Minibinder design against a DNA polymerase III epsilon family exonuclease

The target was a bacterial exonuclease of the DNA polymerase III epsilon subunit family, possibly one domain of a larger protein.

Target sequence: MIRFFKKHRPEDPDFWKAYEAKFSEKLPEFIDENEFIILDTETTGFDYDKDRILCIGAVKLKSNTIEVANAFEIYLHQEQFNPETVKIHGIVKNDPENTATEAEAIQQFLDYIGNAVLVAHHANFDIGMVNHALKRLQLPKLKNKVLDTMTLYRATRINSNLIDRNKHYSLDELAENLNISLKDRHTASGDAMITAIAFLKTISRLYKNERGKLKDLFKIK

The starting design, a 67-residue minibinder: MISIKIRLLKDGTIRVSLRDPDGFSLTLIVLKDIAPYFRAFFRDYLPEYFDPKTDRIKEEYFEYVEE

Predicted complex (target, then binder):
């Protein structure tokens, strides 16, 4: 007789199940048929284990349309943050009227992003910070596909004699090269908007008058 | 020819559409209550279409406003 040892684990919360269920649908073939969520995070620092998300900003983009009226912005209350590393004007960390818990923010963020493709500048950082927040909530990693505007923009420059093929473009350099104002730099909402415009201009350079396929974007490294 | 068009939608949003012959197109959907500031979006994010001397979108690109 063989006996199994059962580990007792909590069931996933309803908001995670709702998020996970959205991935039963295949993504549309063409870029212009897909919804993209362009996001940026403001954090206490760059260490996934020690540092925490202070703000998530995001906008929805489909085809050439940015839904400014439906932008996402949420400020997080964090117990362990260093106030000297955070310069958010007018926002006091630990103000419960204007901040959400990490669990609340993640739940609202997952509801906002659905199964859409995520876009960020230096995306591994923002996705990594979100995935570590999910890990603290004992939840799996994000299931979404991810694009990086730095990588995509670099691909627009590969056919130029002026390009360093290993160059890492900062968001400031990208914005300057694409004639996007830096006025709202250093806020999650402003950086998300700059990134959204940069994404649109970059896609336009890659495909000009052609209808691009989503899978070809994921091949760009 | 570059054009910027504004359309008021029935749901209380405004659609601002930019078409640029270089293949770049952008549509913004903004809340009606911030409609007087849609020009600031071009000032703040897309300065090549904005005239800082007049504090307005460049007149040569502006076609018309529907409804």

The site comprised a target strand with its flanking loops (Asn64 to Ala71), a helix carrying Met193, Ile197, Leu200 and Lys201, and a loop containing Ser181 and Lys183. In the starting model, the binder's third strand paired with the target strand, while its first helix lay against the target helix and loop. Nothing was measured experimentally: all structures and binding effects were computational predictions.

Step 1. The predicted verdict on Leu26Asn with Glu48Leu was reduced binding. Leu26, in the binder's third strand, had packed on the target's Ile66, and Glu48, in a loop, had formed a salt bridge with the target's Lys201. The variant could not be placed reliably on the target. Either the loss of a nonpolar contact or the loss of a charge pair could have been responsible, and the starting design remained the running best.

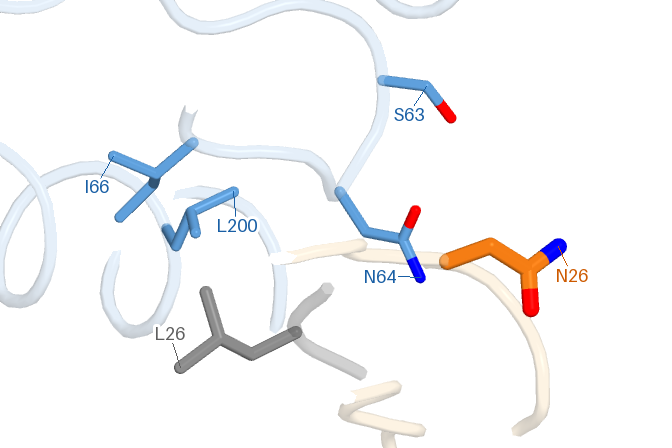
Leu26Asn near target Ser63, Asn64, Ile66 and Leu200, with the variant laid onto the earlier pose; in the close-ups, the old side chain is gray, the new one orange and the target's residues blue. The close-ups each come from a single predicted structure, whose polar contacts are dashed; the description keeps to bonds found in a majority of the models.

Step 2. With Phe41Leu, modelled engagement of the target persisted essentially unchanged. Phe41, in the binder's first helix, had rested on the target's Met193 and Ile197, whereas the smaller leucine made no consistent contact. Binder Asp44 and Tyr45 also lost hydrogen bonds to the target loop. However, binder Thr27 gained one to target Asn64, and Leu28 gained packing on Ile66. These changes may have offset each other, and the mutation was not kept.

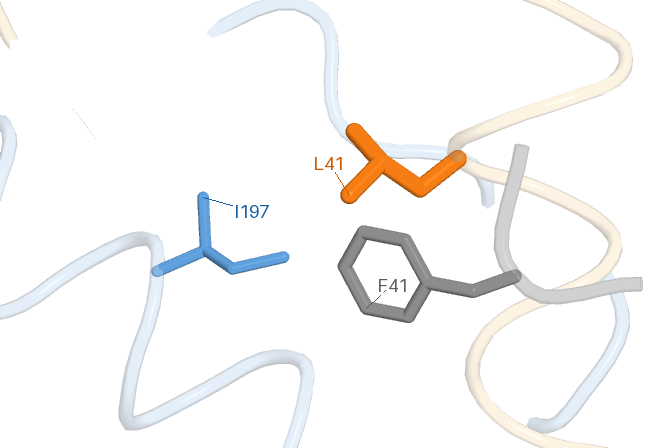
Phe41Leu beside target Ile197, with the old binder laid onto the new pose.

Step 3. With Leu31Phe present, the binder's grip on the target was expected to stay about the same. This loop residue, just past the third strand, packed on the target's Ala69 as either leucine or phenylalanine. The ring reached no new partner and apparently added little, so leucine stayed.

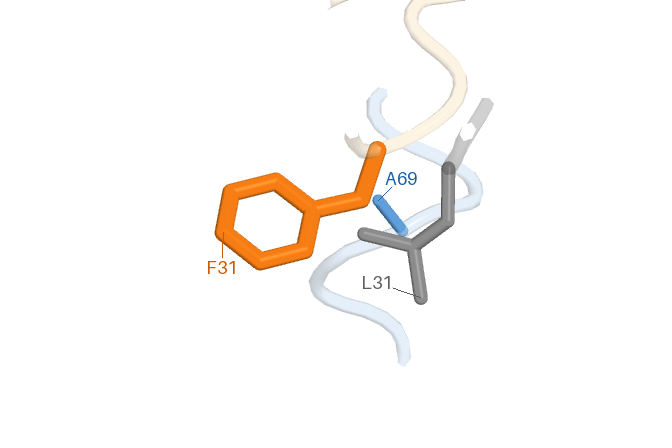
Leu31Phe beside target Ala69.

Step 4. According to the prediction, Leu26Ser made the binder worse at holding the target. Leucine had packed on the target's Ile66, but the serine variant gave no dependable bound model. Position 26 was changed alone here, which suggested that a small polar side chain could not replace the nonpolar contact. The mutation was dropped.

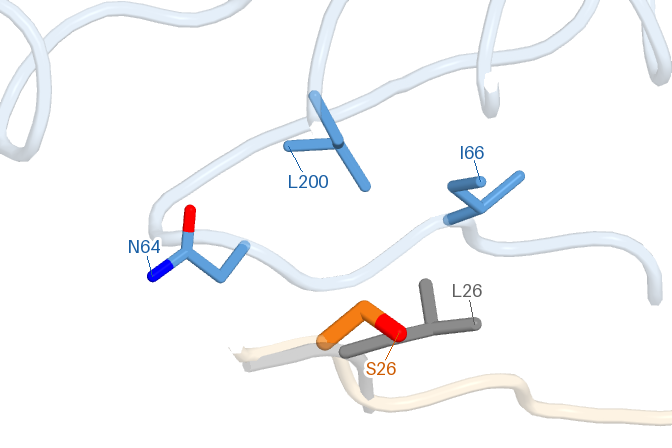
Leu26Ser with target Asn64, Ile66 and Leu200.

Step 5. Ile29Met, when placed in the running best, seemed inconsequential for predicted binding. Ile29, in the binder's third strand, had packed on the target's Thr65 and Glu67 and formed backbone hydrogen bonds with Ile66, Val68 and Ala69. Methionine, also nonpolar and similar in volume, preserved all of this. With no clear gain, isoleucine was retained.

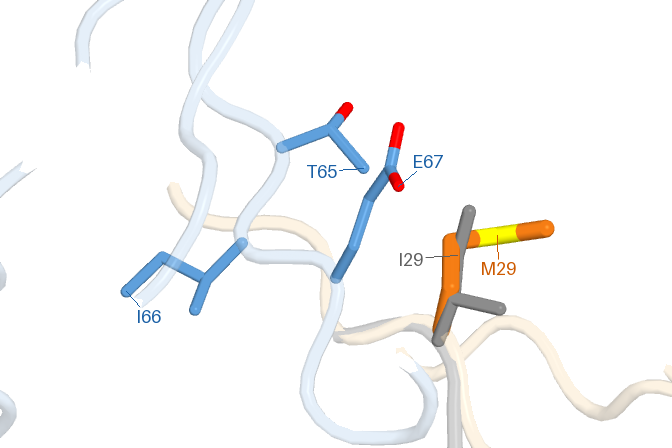
Ile29Met with target Thr65, Ile66 and Glu67.

Step 6. Applied to this binder, Ile29Phe was predicted to be detrimental to binding. Isoleucine's packing on the target's Thr65 and Glu67, and its backbone pairing, gave way to an uncertain placement of the binder. A rigid ring may have fitted poorly where flexible methionine had been tolerated. The running best stood.

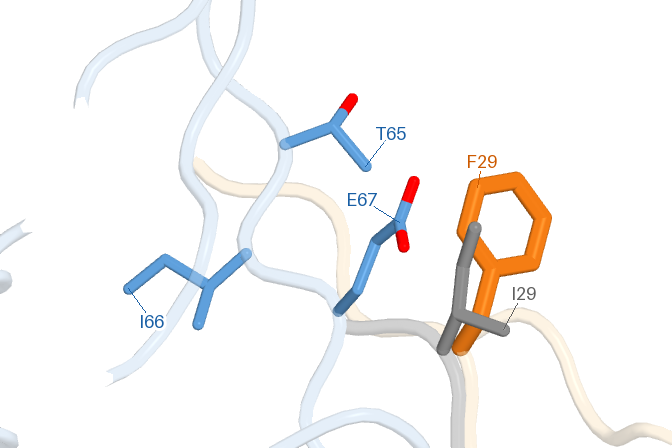
Ile29Phe with target Thr65, Ile66 and Glu67.

Step 7. The computed verdict on Ile29Trp was weaker binding. As with phenylalanine, no trustworthy complex emerged to compare with isoleucine's contacts along the target strand. The result supported the inference that bulky aromatic side chains did not suit this part of the strand pairing, and tryptophan was discarded.

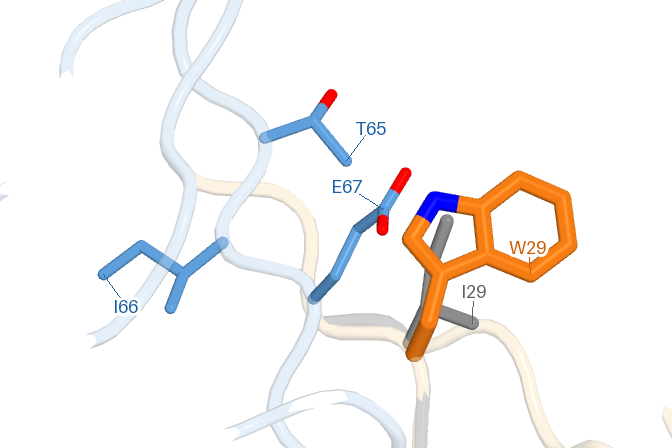
Ile29Trp with target Thr65, Ile66 and Glu67.

Step 8. Predicted engagement of the target waned with Leu26His. The binder again lacked a reliable pose once the leucine that packed on the target's Ile66 was gone. Histidine is much larger than serine but still polar, so the position probably needed nonpolar character and not merely bulk. Leucine was kept.

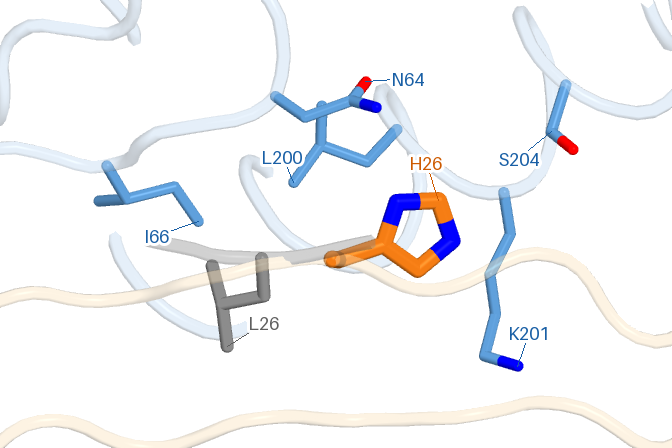
Leu26His with target Asn64, Ile66, Leu200, Lys201 and Ser204.

Step 9. With Ala35Gln present, the binder's hold was expected to tighten greatly. Ala35, in the loop after the third strand, had made no lasting target contact, whereas glutamine reached the backbone of the target's Val68 and formed a hydrogen bond. The pose also shifted, bringing binder Leu26 onto target Ile197, Leu28 onto Ile66 and Tyr37 onto Glu73. Binder Asp44 and Tyr45 gave up their hydrogen bonds to target Ser181, and Asp44 lost its salt bridge to Lys183. The new bond and the added packing plausibly outweighed those losses. This variant became the running best.

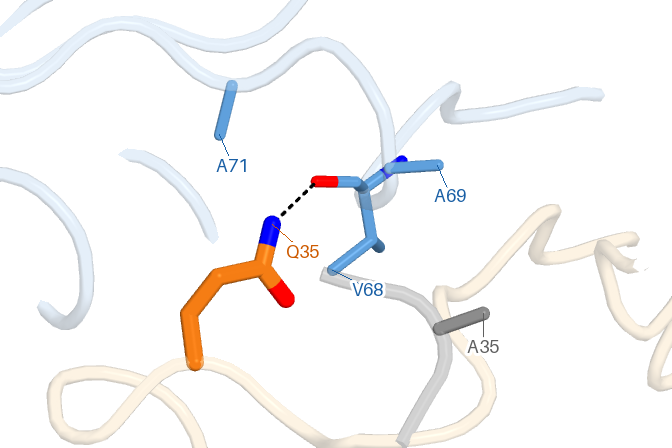
Ala35Gln with target Val68, Ala69 and Ala71, with the old binder laid onto the new pose.

Step 10. According to the prediction, Ile29Gln made the binder far worse at holding the target. Glutamine kept the backbone hydrogen bonds to the target's Ile66, Val68 and Ala69 but lost isoleucine's packing on Thr65. Binder Phe38 also came away from target Val59 and Ser189. Backbone pairing alone was apparently insufficient, and the variants at position 29 together pointed to a need for a nonpolar, nonaromatic side chain. The mutation was rejected.

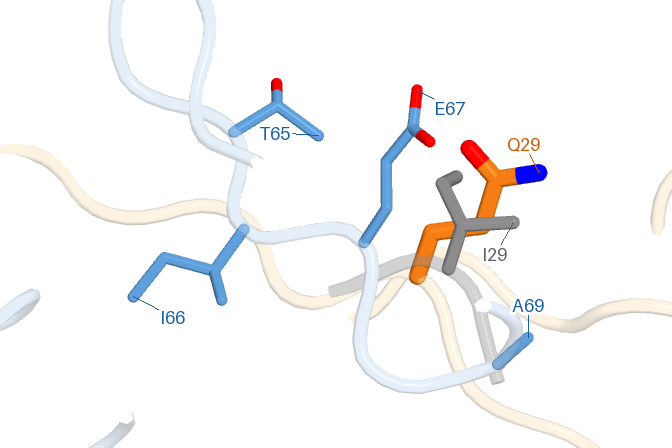
Ile29Gln with target Thr65, Ile66, Glu67 and Ala69.

Step 11. Leu31Tyr, when placed in the running best, seemed strongly unfavorable to predicted binding. Tyrosine still packed on the target's Ala69, as leucine had. However, binder Gln35 lost its hydrogen bond to target Val68, and Tyr37 lost contact with Glu73 and Thr187, which suggested a disturbed binder loop. Phenylalanine had been tolerated here, but before Gln35 was introduced, so the hydroxyl could not be singled out as the cause. Leucine stayed.

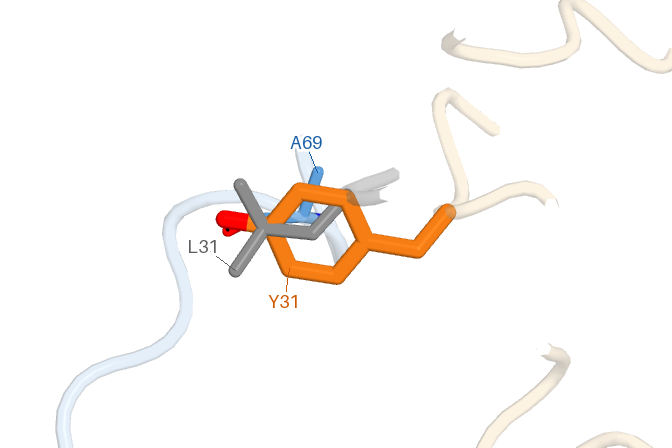
Leu31Tyr beside target Ala69.

Step 12. Applied together, Gln35Asp and Asp44Glu were predicted to be detrimental to binding. Aspartate at position 35 only grazed the target's Val68, where glutamine had made a hydrogen bond. It is shorter and, when charged, has no side-chain hydrogen to donate. In the binder's helix, Glu44 packed on target Ser181, whereas Asp44 had packed on Lys183. Binder Leu26, Leu28 and Phe41 also lost packing on target Ile197, Val68 and Met193, respectively. The missing hydrogen bond was a plausible cause, but neither mutation was tested alone, and neither was kept.

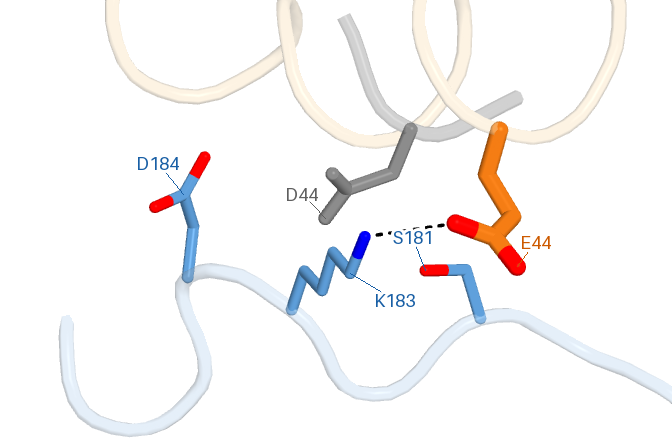
Asp44Glu with target Ser181, Lys183 and Asp184.

Step 13. The predicted verdict on Leu28Phe was improved binding. Leu28, in the binder's third strand, had packed on the target's Ile66, Val68 and Met193. Phenylalanine kept Ile66 and Met193 and reached Ile197 in place of Val68, while binder Phe42 gained contact with Val68. The larger ring probably filled the nonpolar space between the target's strand and helix more completely. It was carried forward in the running best.

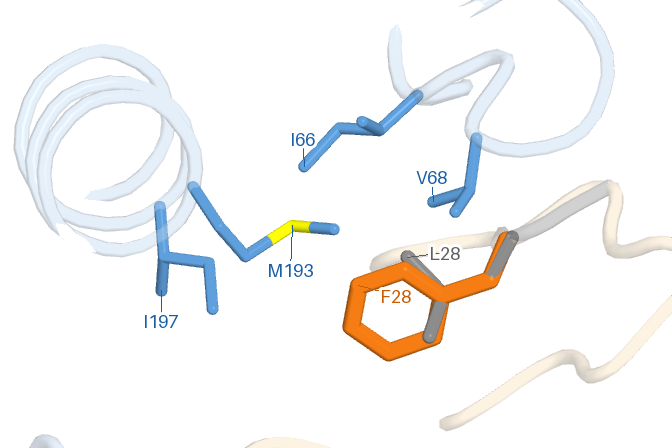
Leu28Phe with target Ile66, Val68, Met193 and Ile197.

Step 14. Modelled engagement of the target intensified with Tyr37Gln and Ala40Gly. In the binder's loop, Tyr37 had packed on the target's Glu73 and Tyr75, whereas glutamine packed on Glu73 and Ser189. In the binder's helix, Ala40 had touched target Asp184, but glycine had no regular partner. Binder Phe28 also gained contact with target Val68. The smaller residues may have let the nonpolar surfaces settle together, although neither mutation could be credited alone. Both entered the running best.

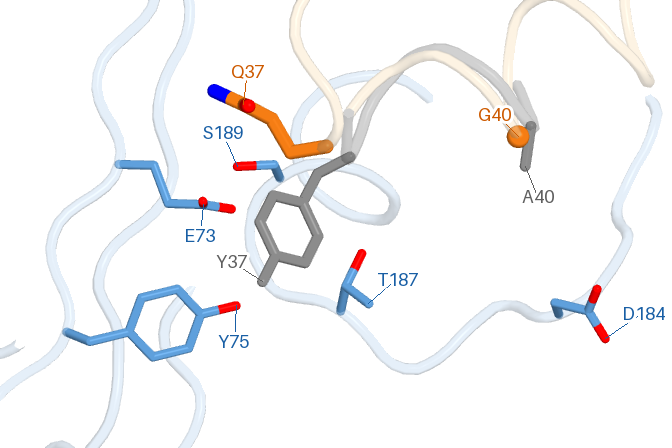
Tyr37Gln and Ala40Gly with target Glu73, Tyr75, Asp184, Thr187 and Ser189.

Step 15. With Val30Ile present, the binder's hold was expected to remain much as it was. Either side chain, at the end of the third strand, packed on the target's Val68. The extra carbon found no additional partner, and valine was retained.

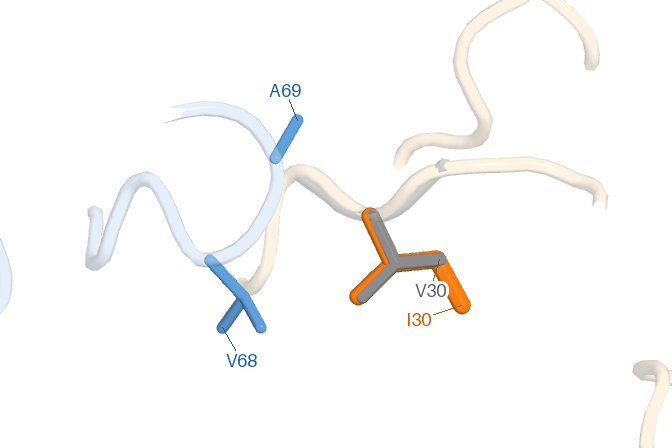
Val30Ile with target Val68 and Ala69.

Step 16. According to the prediction, Thr27His with Phe38Ser made the binder much worse at holding the target. In the third strand, His27 kept threonine's packing on the target's Asn64 and Thr65 and its backbone bond to Ile66, but lost the hydrogen bonds to Asn64. Phe38, in the binder's loop, had packed on target Val59, Val68, Ala71, Ser189 and Met193, whereas serine merely brushed Val68 and Ala71. Binder Ser25 and Gln35 also lost their hydrogen bonds to target Asn64 and Val68, respectively. Frayed strand pairing and a vacated, largely nonpolar pocket could both have contributed, and the pair was discarded.

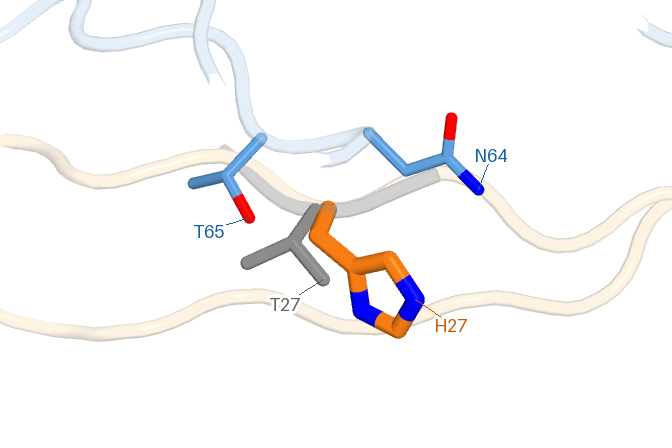
Thr27His with target Asn64 and Thr65.

The best design overall came from step 14 and carried Leu28Phe, Ala35Gln, Tyr37Gln and Ala40Gly. It was predicted to bind far better than the starting design, and its interface was modelled with confidence.

Final sequence: MISIKIRLLKDGTIRVSLRDPDGFSLTFIVLKDIQPQFRGFFRDYLPEYFDPKTDRIKEEYFEYVEE

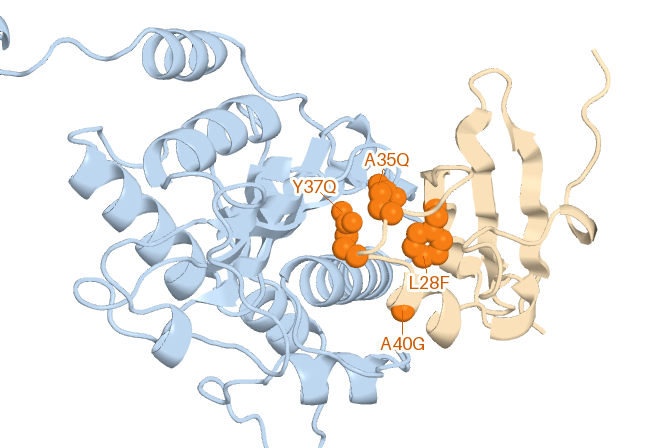
The whole final complex, with the target in pale blue, the binder in pale orange and the side chains that differ from the start as orange spheres.

Overall, the predictions favored a binder strand paired through Thr27 and Ile29 with the target's backbone between Asn64 and Ala69, supported by nonpolar packing. Leucine at binder position 26 and phenylalanine at 28 suited the surface formed by target Ile66, Val68, Met193 and Ile197. Binder Phe24, Phe38 and Phe41 extended that cover, although leucine was tolerated at 41. Position 29 called for a medium-sized nonpolar side chain such as isoleucine or methionine. The largest predicted gain came from glutamine at 35, which could hydrogen-bond to the backbone of target Val68, and glutamine at 37 with glycine at 40 helped as a pair.

The predictions argued against polar residues at 26, aromatic residues or glutamine at 29, and tyrosine at 31. They also disfavored the combinations of Asp35 with Glu44 and His27 with Ser38. Extra bulk at 30 or 31 brought no predicted benefit, whereas it did at 28, which faced the nonpolar surface between the target's strand and helix.